The target is a DUF1937 domain-containing protein from Gammaproteobacteria.

Target sequence: MTLYFIACPYSDPDSNIVEMRFQESTKVAAELALKGIATYSQITMTHPINQYLAAEGKKVAWSSIDMEFLKRCDGLIVLTVPGWEKSGGVAAEIQFFKDKNLPVWTYDEFLLEI

Starting binder sequence: HDDNDDDERRERFLENIAFFLEELMDEFEELVAALDDHAKNGGSGDDEEFLIAIFFIFQRLLDVVEYLIAEVDSFQ

Co-folded model of the target and the binder:
């Protein structure tokens, strides 16, 4: 089964923006799950874990964990929330999939293909 | 000219700077962890995977630096 990575900018000093990004990513993952499409929504997974750990005064380095999920995905779905074009993290994920000759879509483009 | 507005603006600036400095420190900690992991594997792992990980970390570091610059510019 094809597995897609959902990419979205995450960090912002305004916690309302972080929460909005989390909710949008989770909404997209839910919409695709209802269509039987397998996705890994990065910030849907990491945001609640970050909140849990922060309550204990802890942090985790995500880079190696994120790489394990990236390596296992067959394509990238980019959420075009405000600021996505300037996100270095999103740019690096786009380049990773392009270098492997794997598809990269915005969410709107992806919906047209299905 | 309202002194309360200036105080609130300064407080937000300092909070945002502190946020981005903490992000910067987090990215440096990730860099150190990636270097340590690579050294422990004796370079026998996939050097390409290591370089990709470093590239990801540097892309996020550049974001943080750009946010810091923008914060300073907008405060003046």
């Amino acid at each position: 089964m094809t597995l897609y990575f959902i990419a979205c900018p995450y960090s912002d000093p305004d916690s309302n923006i972080v929460e909005m990004r989390f909710q949008e990513s989770t909404k997209v993952a839910a919409e695709l799950a209802l269509k039987g499409i397998a996705t890994y929504s990065q910030i849907t997974m990491t945001h609640p874990i970050n909140q849990y750990l922060a309550a204990e005064g802890k942090k985790v380095a995500w880079s190696s964990i994120d790489m394990e999920f990236l390596k296992r995905c067959d394509g990238l779905i980019v959420l075009t929330v405000p600021g996505w074009e300037k996100s270095g993290g999103v740019a690096a994920e786009i380049q990773f999939f392009k270098d492997k000759n794997l598809p990269v879509w915005t969410y709107d483009e992806f919906l047209l293909e299905i | 000219h309202d002194d309360n507005d200036d105080d609130e603006r300064r407080e937000r600036f300092l909070e945002n700077i502190a946020f981005f400095l903490e992000e910067l420190m987090d990215e440096f900690e990730e860099l150190v962890a990636a270097l340590d992991d690579h050294a422990k594997n004796g370079g026998s792992g996939d050097d390409e995977e290591f370089l990709i990980a470093i590239f990801f970390i540097f892309q996020r570091l550049l974001d943080v630096v750009e946010y810091l610059i923008a914060e300073v510019d907008s405060f003046q």

Every structure and binding outcome here is a computed prediction, and none has been measured.

In which direction do the binder mutations E30F and I52M push predicted binding? E30 lies against target A61 and hydrogen-bonds to target S63 and the W62 backbone, while I52 touches target M67 and F96. They push it downward, and the variant has no reliable placement on the target. Phenylalanine cannot make glutamate's hydrogen bonds, which may matter, but the two mutations cannot be judged separately.

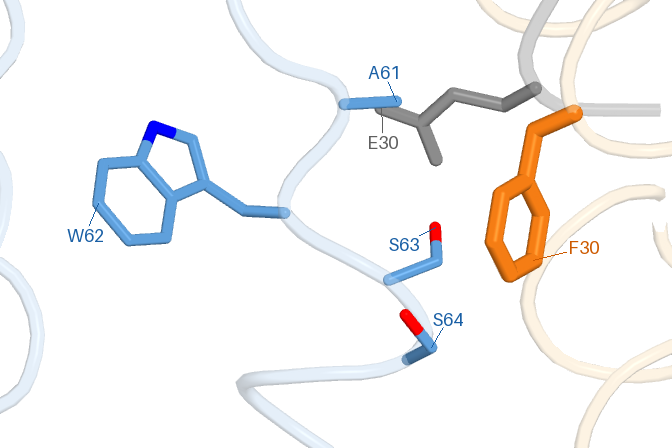
E30F beside target A61, W62, S63 and S64, with the old side chain gray, the new one orange and target residues blue. Only one of the repeated predictions is pictured each time, with dashes for its possible hydrogen bonds; the description keeps to bonds found in a majority of the models.

Is a variant with F20I, F56I, I57H and D63W expected to bind better or worse than the running best? F20 touches target P13, F56 spans target M67, L70, A92, E93 and F96, and I57 grazes target S63. Binder D63 rests on target S87 and hydrogen-bonds to the G88 backbone. The prediction is worse, with no dependable pose. Shrinking F56 or giving up the D63 hydrogen bond could each be responsible.

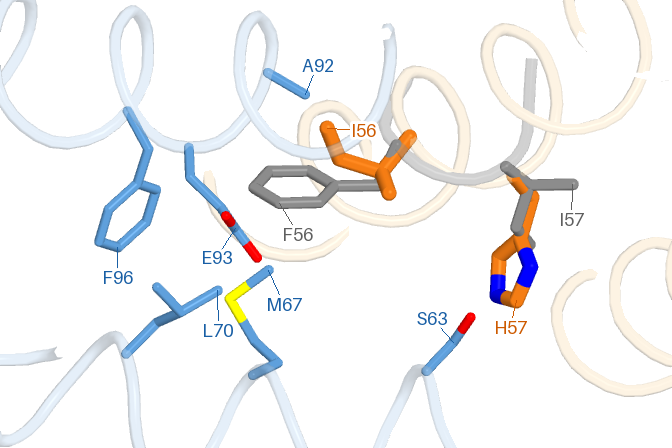
F56I and I57H, overlaid on the earlier design's pose, with target S63, M67, L70, A92, E93 and F96.

Is Q59M harmful or helpful to modelled binding? Binder Q59, on the second helix, lies against target G88 and A92. It is apparently very helpful, and this variant becomes the running best. Methionine touches the same residues, so the gain probably comes from chemistry. Glycine and alanine have no side-chain partners for a glutamine amide, and a flexible nonpolar side chain covers them at less cost in shedding water.

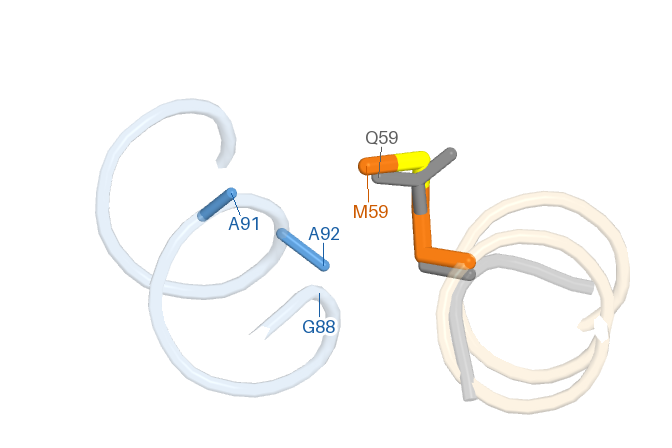
Q59M with target G88, A91 and A92.

With I52F and Y67T, would the binder be predicted to hold the target more firmly? I52 sits against target M67 and F96, and binder Y67 has no lasting contact. No, less firmly. F52 keeps the same partners and T67 gains none. Binder F56 slips off target F96 and meets S63, while binder E27 and E30 gain hydrogen bonds to target S63 and the S64 backbone, respectively. The new ring may displace its neighbor, though the contacts do not clearly explain the drop.

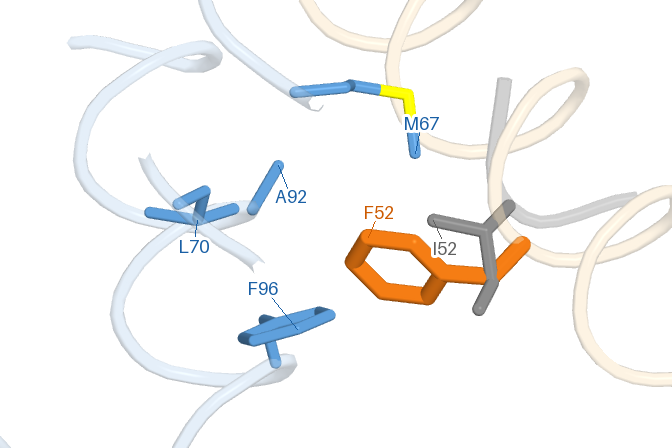
I52F with target M67, L70, A92 and F96.

Which way does predicted binding move with F19L and I52Y? F19 covers target D12 and P13, and I52 meets target M67 and F96. It moves down. Y52 keeps those partners and adds a hydrogen bond to the target A92 backbone, but the binder shifts and L19 only brushes target K59. Binder N16 leaves target P13, and binder E22 and D26 lose contacts with K59. The loosening of the first helix may outweigh the new bond.

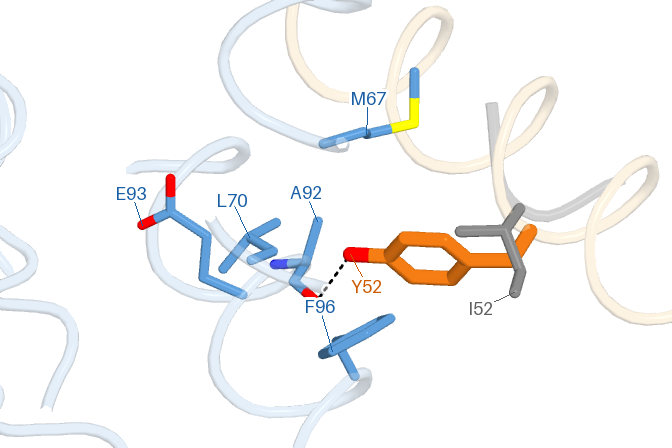
I52Y with target M67, L70, A92, E93 and F96.

Should F20Y give better or worse computed binding than the running best? F20 rests on target P13. Neither, it is about the same, so the mutation is not kept. Tyrosine lies on the proline too, suggesting that the ring supplies the contact and the hydroxyl adds little.

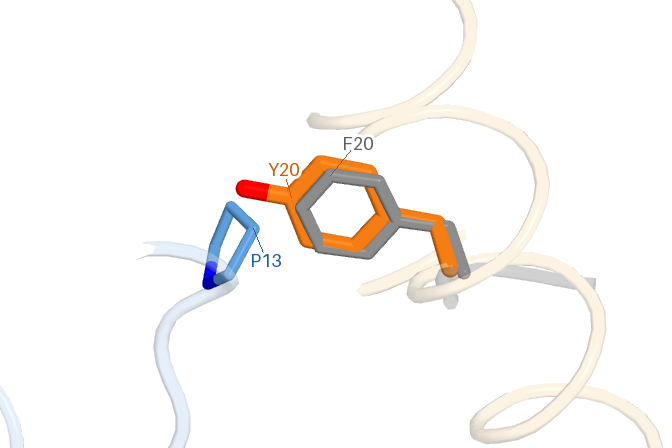
F20Y with target P13.

Do E22D and E23R harm or help predicted binding? E22 forms a salt bridge with target K59, and E23 just reaches target S11. Apparently they do neither, and the running best stands. D22 preserves the salt bridge, R23 still only skims S11, and binder F19 gains contact with that serine. A shorter acid seems adequate for the flexible lysine.

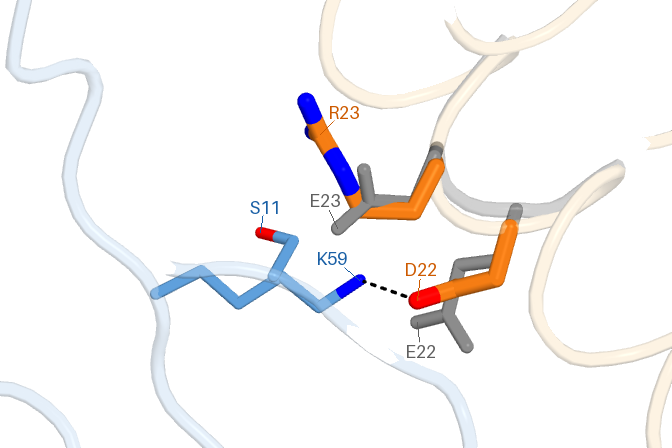
E22D and E23R with target S11 and K59.

Would F19Y, D26A and A53L give a firmer modelled hold? F19 touches target D12 and P13, D26 lies against target K59 in a salt bridge, and A53 makes no regular contact. Yes, and all three pass into the new running best. Y19 adds target S11 and a hydrogen bond to the D12 backbone, while L53 reaches target S63, S64 and M67. A26 makes only glancing contacts, and binder E23 replaces E22 and D26 in pairing with K59. Leucine plausibly fills empty space, but no mutation can be credited alone.

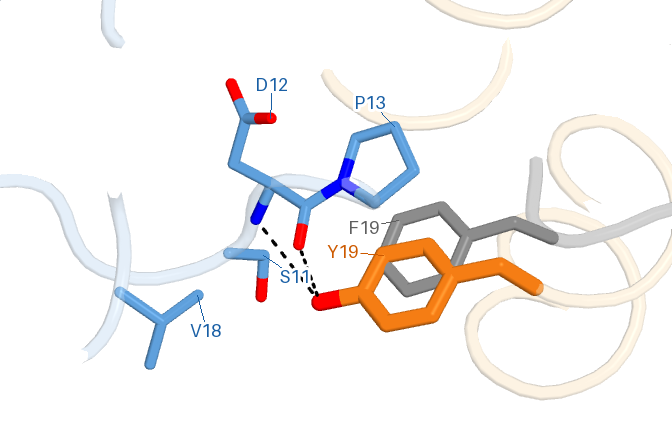
F19Y with target S11, D12, P13 and V18.

Where do F20Y and S44K take predicted binding? F20 lies on target P13, and S44, in a binder loop, has no stable contact. It stays about where it is, and neither mutation is kept. Y20 remains on the proline and K44 finds no partner, so the interface seems hardly altered.

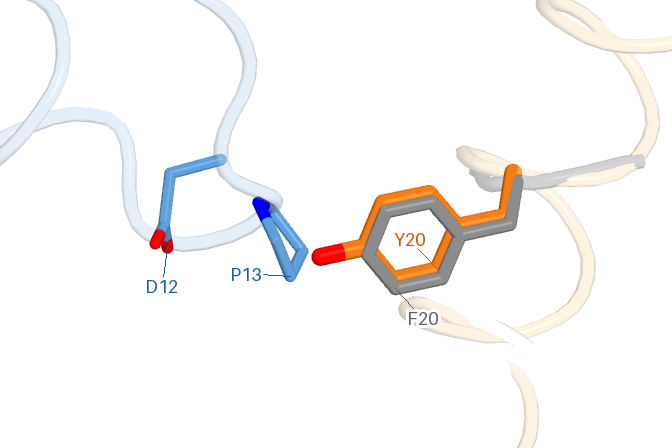
F20Y with target D12 and P13.

Is the A26F and E30M variant modelled as a better or worse binder than the running best? A26 grazes target K59, V60 and A61. E30 touches target A61 and S63 and hydrogen-bonds to the backbones and side chains of S63 and S64. It comes out worse. F26 leans on K59, but M30 retains only A61, and binder Y19 loses its hydrogen bond to target D12. As with E30F, a likely cost is removing a carboxylate well suited to the serines' hydroxyl and backbone NH groups.

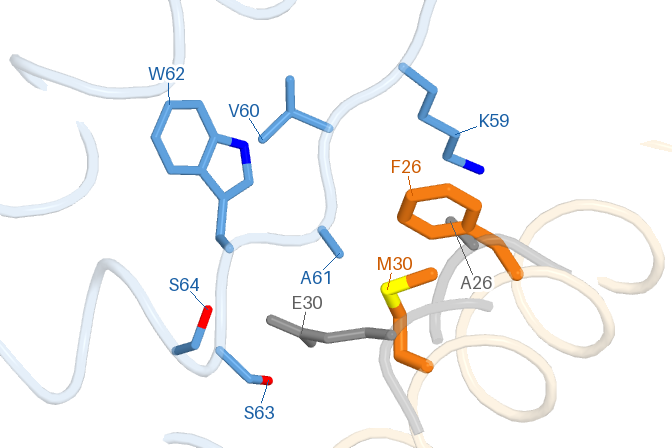
E30M and A26F with target K59, V60, A61, W62, S63 and S64.

Are N16R, A26K, F55I and R60Y harmful or helpful to computed binding? N16 touches target P13, A26 skims target K59 to A61, and F55 lies on target A92. Binder R60 hydrogen-bonds to target S63 and forms salt bridges with D66 and E93. They are apparently very harmful, leaving no trustworthy pose. Tyrosine cannot replace those salt bridges, and K26 might repel target K59, but the cause is unresolved.

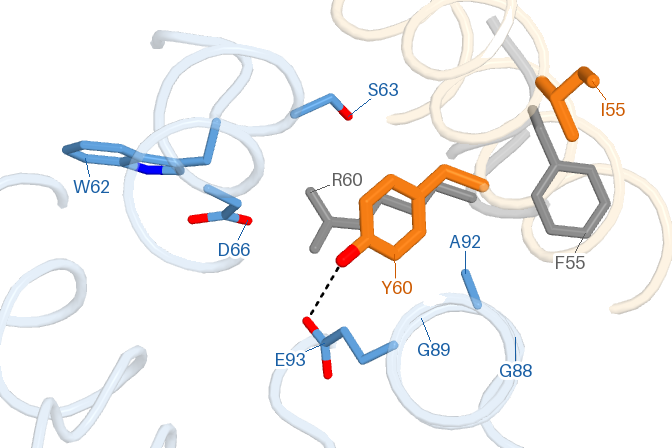
R60Y and F55I with target W62, S63, D66, G88, G89, A92 and E93.

Given E30R, E49N and D63E, would the predicted grip be firmer? E30 hydrogen-bonds to target S63 and S64, and E49 touches target M67 and forms a salt bridge with K71. Binder D63 sits on target S87 and G88, hydrogen-bonding to the G88 and G89 backbone. No, it is far weaker, and the binder cannot be placed with confidence. These polar anchors are disturbed together by a reversed charge, a lost charge and a longer side chain, any of which could contribute.

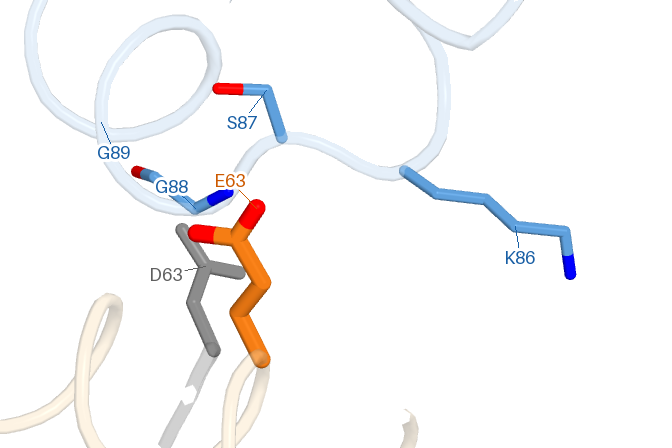
D63E with target K86, S87, G88 and G89.

In which direction does E71T move modelled binding? Binder E71, late in the second helix, has no consistent target contact. It stays put, and the running best is unchanged. Threonine makes no steady contact either, which probably explains the indifference.

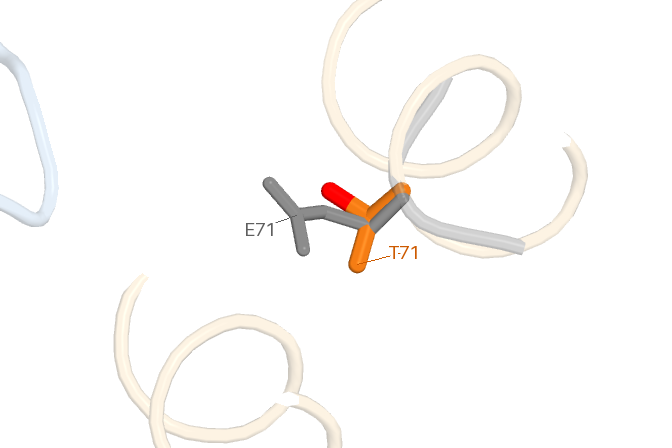
E71T, with no target residue near enough to be drawn.

Do E27Q, I52F, F56Y and E71T make for better or worse predicted binding? E27 brushes target A61 and S63, I52 touches target M67 and F96, F56 touches target L70, A92 and F96, and E71 has no steady partner. Binding is predicted to improve, and all four join the running best. Y56 hydrogen-bonds to target E93 and spreads over S63, D66, M67, L70 and A92. F52 covers target M67, A92 and F96, while Q27 and T71 make only slight contact. Binder Y67 gains a hydrogen bond to the target S11 backbone as Y19 loses its bond to D12. I52F appeared earlier in a weaker variant, so its value may depend on having tyrosine at 56, though that pairing is not tested alone.

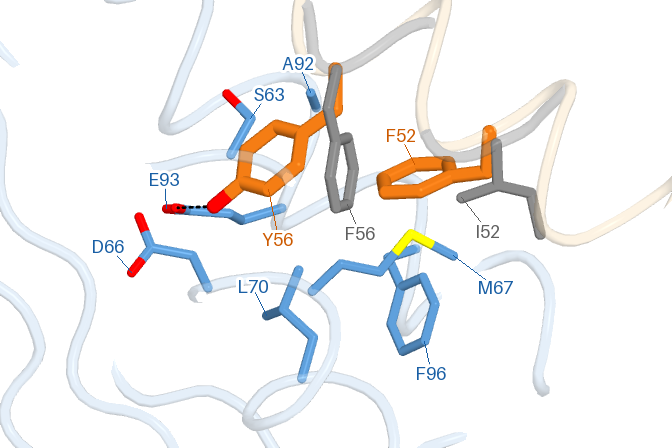
F56Y and I52F with target S63, D66, M67, L70, A92, E93 and F96.

Is the pair A26R and F55H harmful or helpful to expected binding? A26 now rests on target K59, and F55 on target A92. Harmful, apparently. Both new residues keep those partners, but binder E22 loses target K59 and Y56 loses target M67. Arginine puts a positive charge beside a lysine, and histidine is a more polar cover for alanine, so either could be unfavorable.

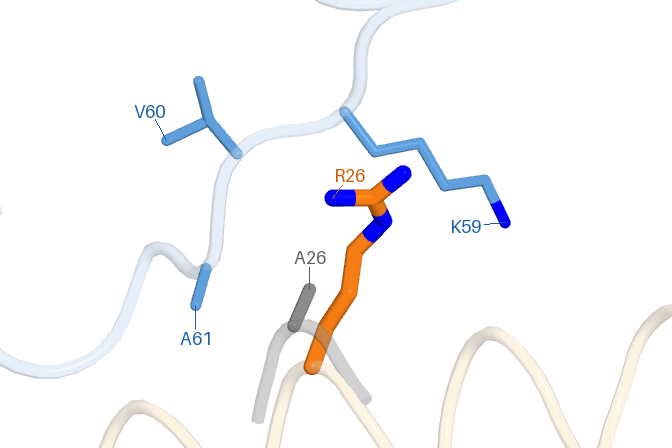
A26R with target K59, V60 and A61.

Would the binder hold on more firmly, in the prediction, with L61M and Y67T? L61 has no persistent contact, while binder Y67 lies along target S11, D12 and P13 and hydrogen-bonds to the S11 backbone. Yes, and both are carried forward. M61 still has no steady partner, and T67 keeps D12 and P13 without the hydrogen bond. Binder A70 now reaches target P13, and R60 settles against target D66. The smaller residue may let the helix sit closer, but Y67T also appeared in a weaker variant, so context or L61M may matter.

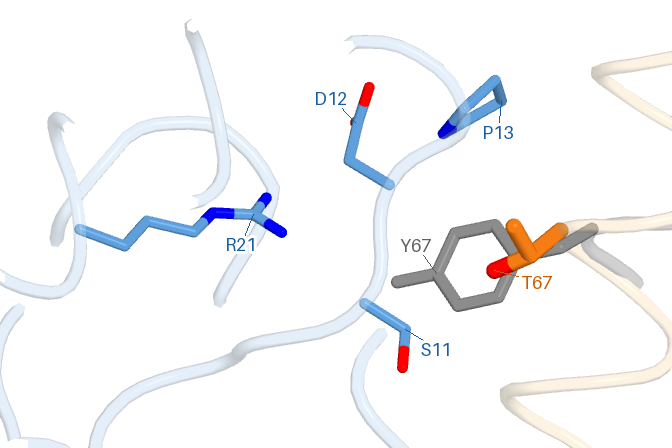
Y67T with target S11, D12, P13 and R21.

Which way do F20Y and E23L push computed binding? F20 touches target P13, and E23 touches target K59. It barely moves, and the running best stays. Y20 trades P13 for target S11 and a hydrogen bond to the D12 backbone. L23 only grazes target K59 and V60, while binder E22 regains its salt bridge to K59. The gains and losses seem to cancel.

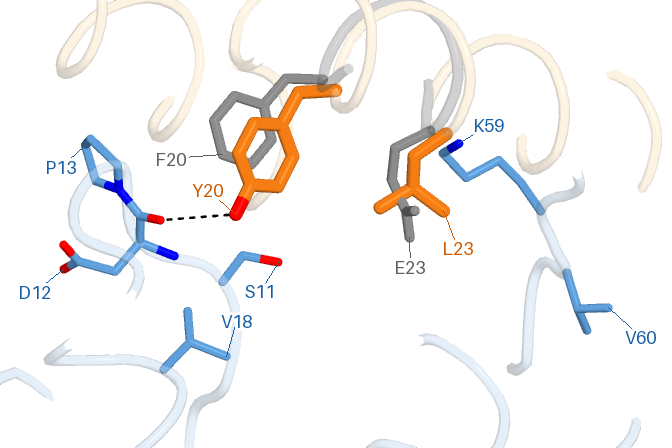
F20Y and E23L with target S11, D12, P13, V18, K59 and V60.

The best design overall carries F19Y, D26A, E27Q, I52F, A53L, F56Y, Q59M, L61M, Y67T and E71T. It has a confidently modelled interface and is predicted to bind far better than the start.

Final binder sequence: HDDNDDDERRERFLENIAYFLEELMAQFEELVAALDDHAKNGGSGDDEEFLFLIFYIFMRMLDVVETLIATVDSFQ

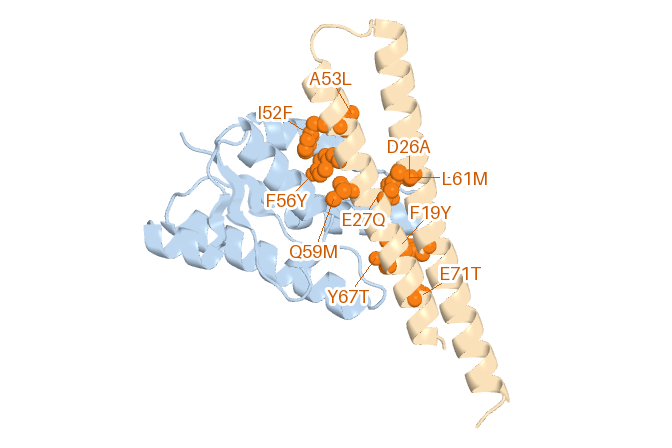
The final complex, with the target pale blue, the binder pale orange and side chains that differ from the start as orange spheres.

The predictions favor nonpolar cover from the binder's second helix: methionine at 59 over target G88 and A92, the only gain traced to a single mutation, with F52, L53 and F55 across target M67, L70, A92 and F96. Tyrosine at 56 extends that cover and offers a hydroxyl to target E93.

Around this core they favor keeping binder E30 for target S63 and S64, E49 for target K71, R60 for target D66 and E93, and the short acid D63 for the target G88 and G89 backbone. At the edge, either phenylalanine or tyrosine works at binder 20 near the target S11 to P13 loop, where the small binder residues T67 and A70 also fit. An acid at binder 22 or 23 suits target K59.

The predictions argue against replacing E30, R60 or D63, putting bulky or positive residues at 26, and giving up the large aromatic rings at 19, 55 or 56. Each of these warnings comes from variants with several mutations, so none is established on its own.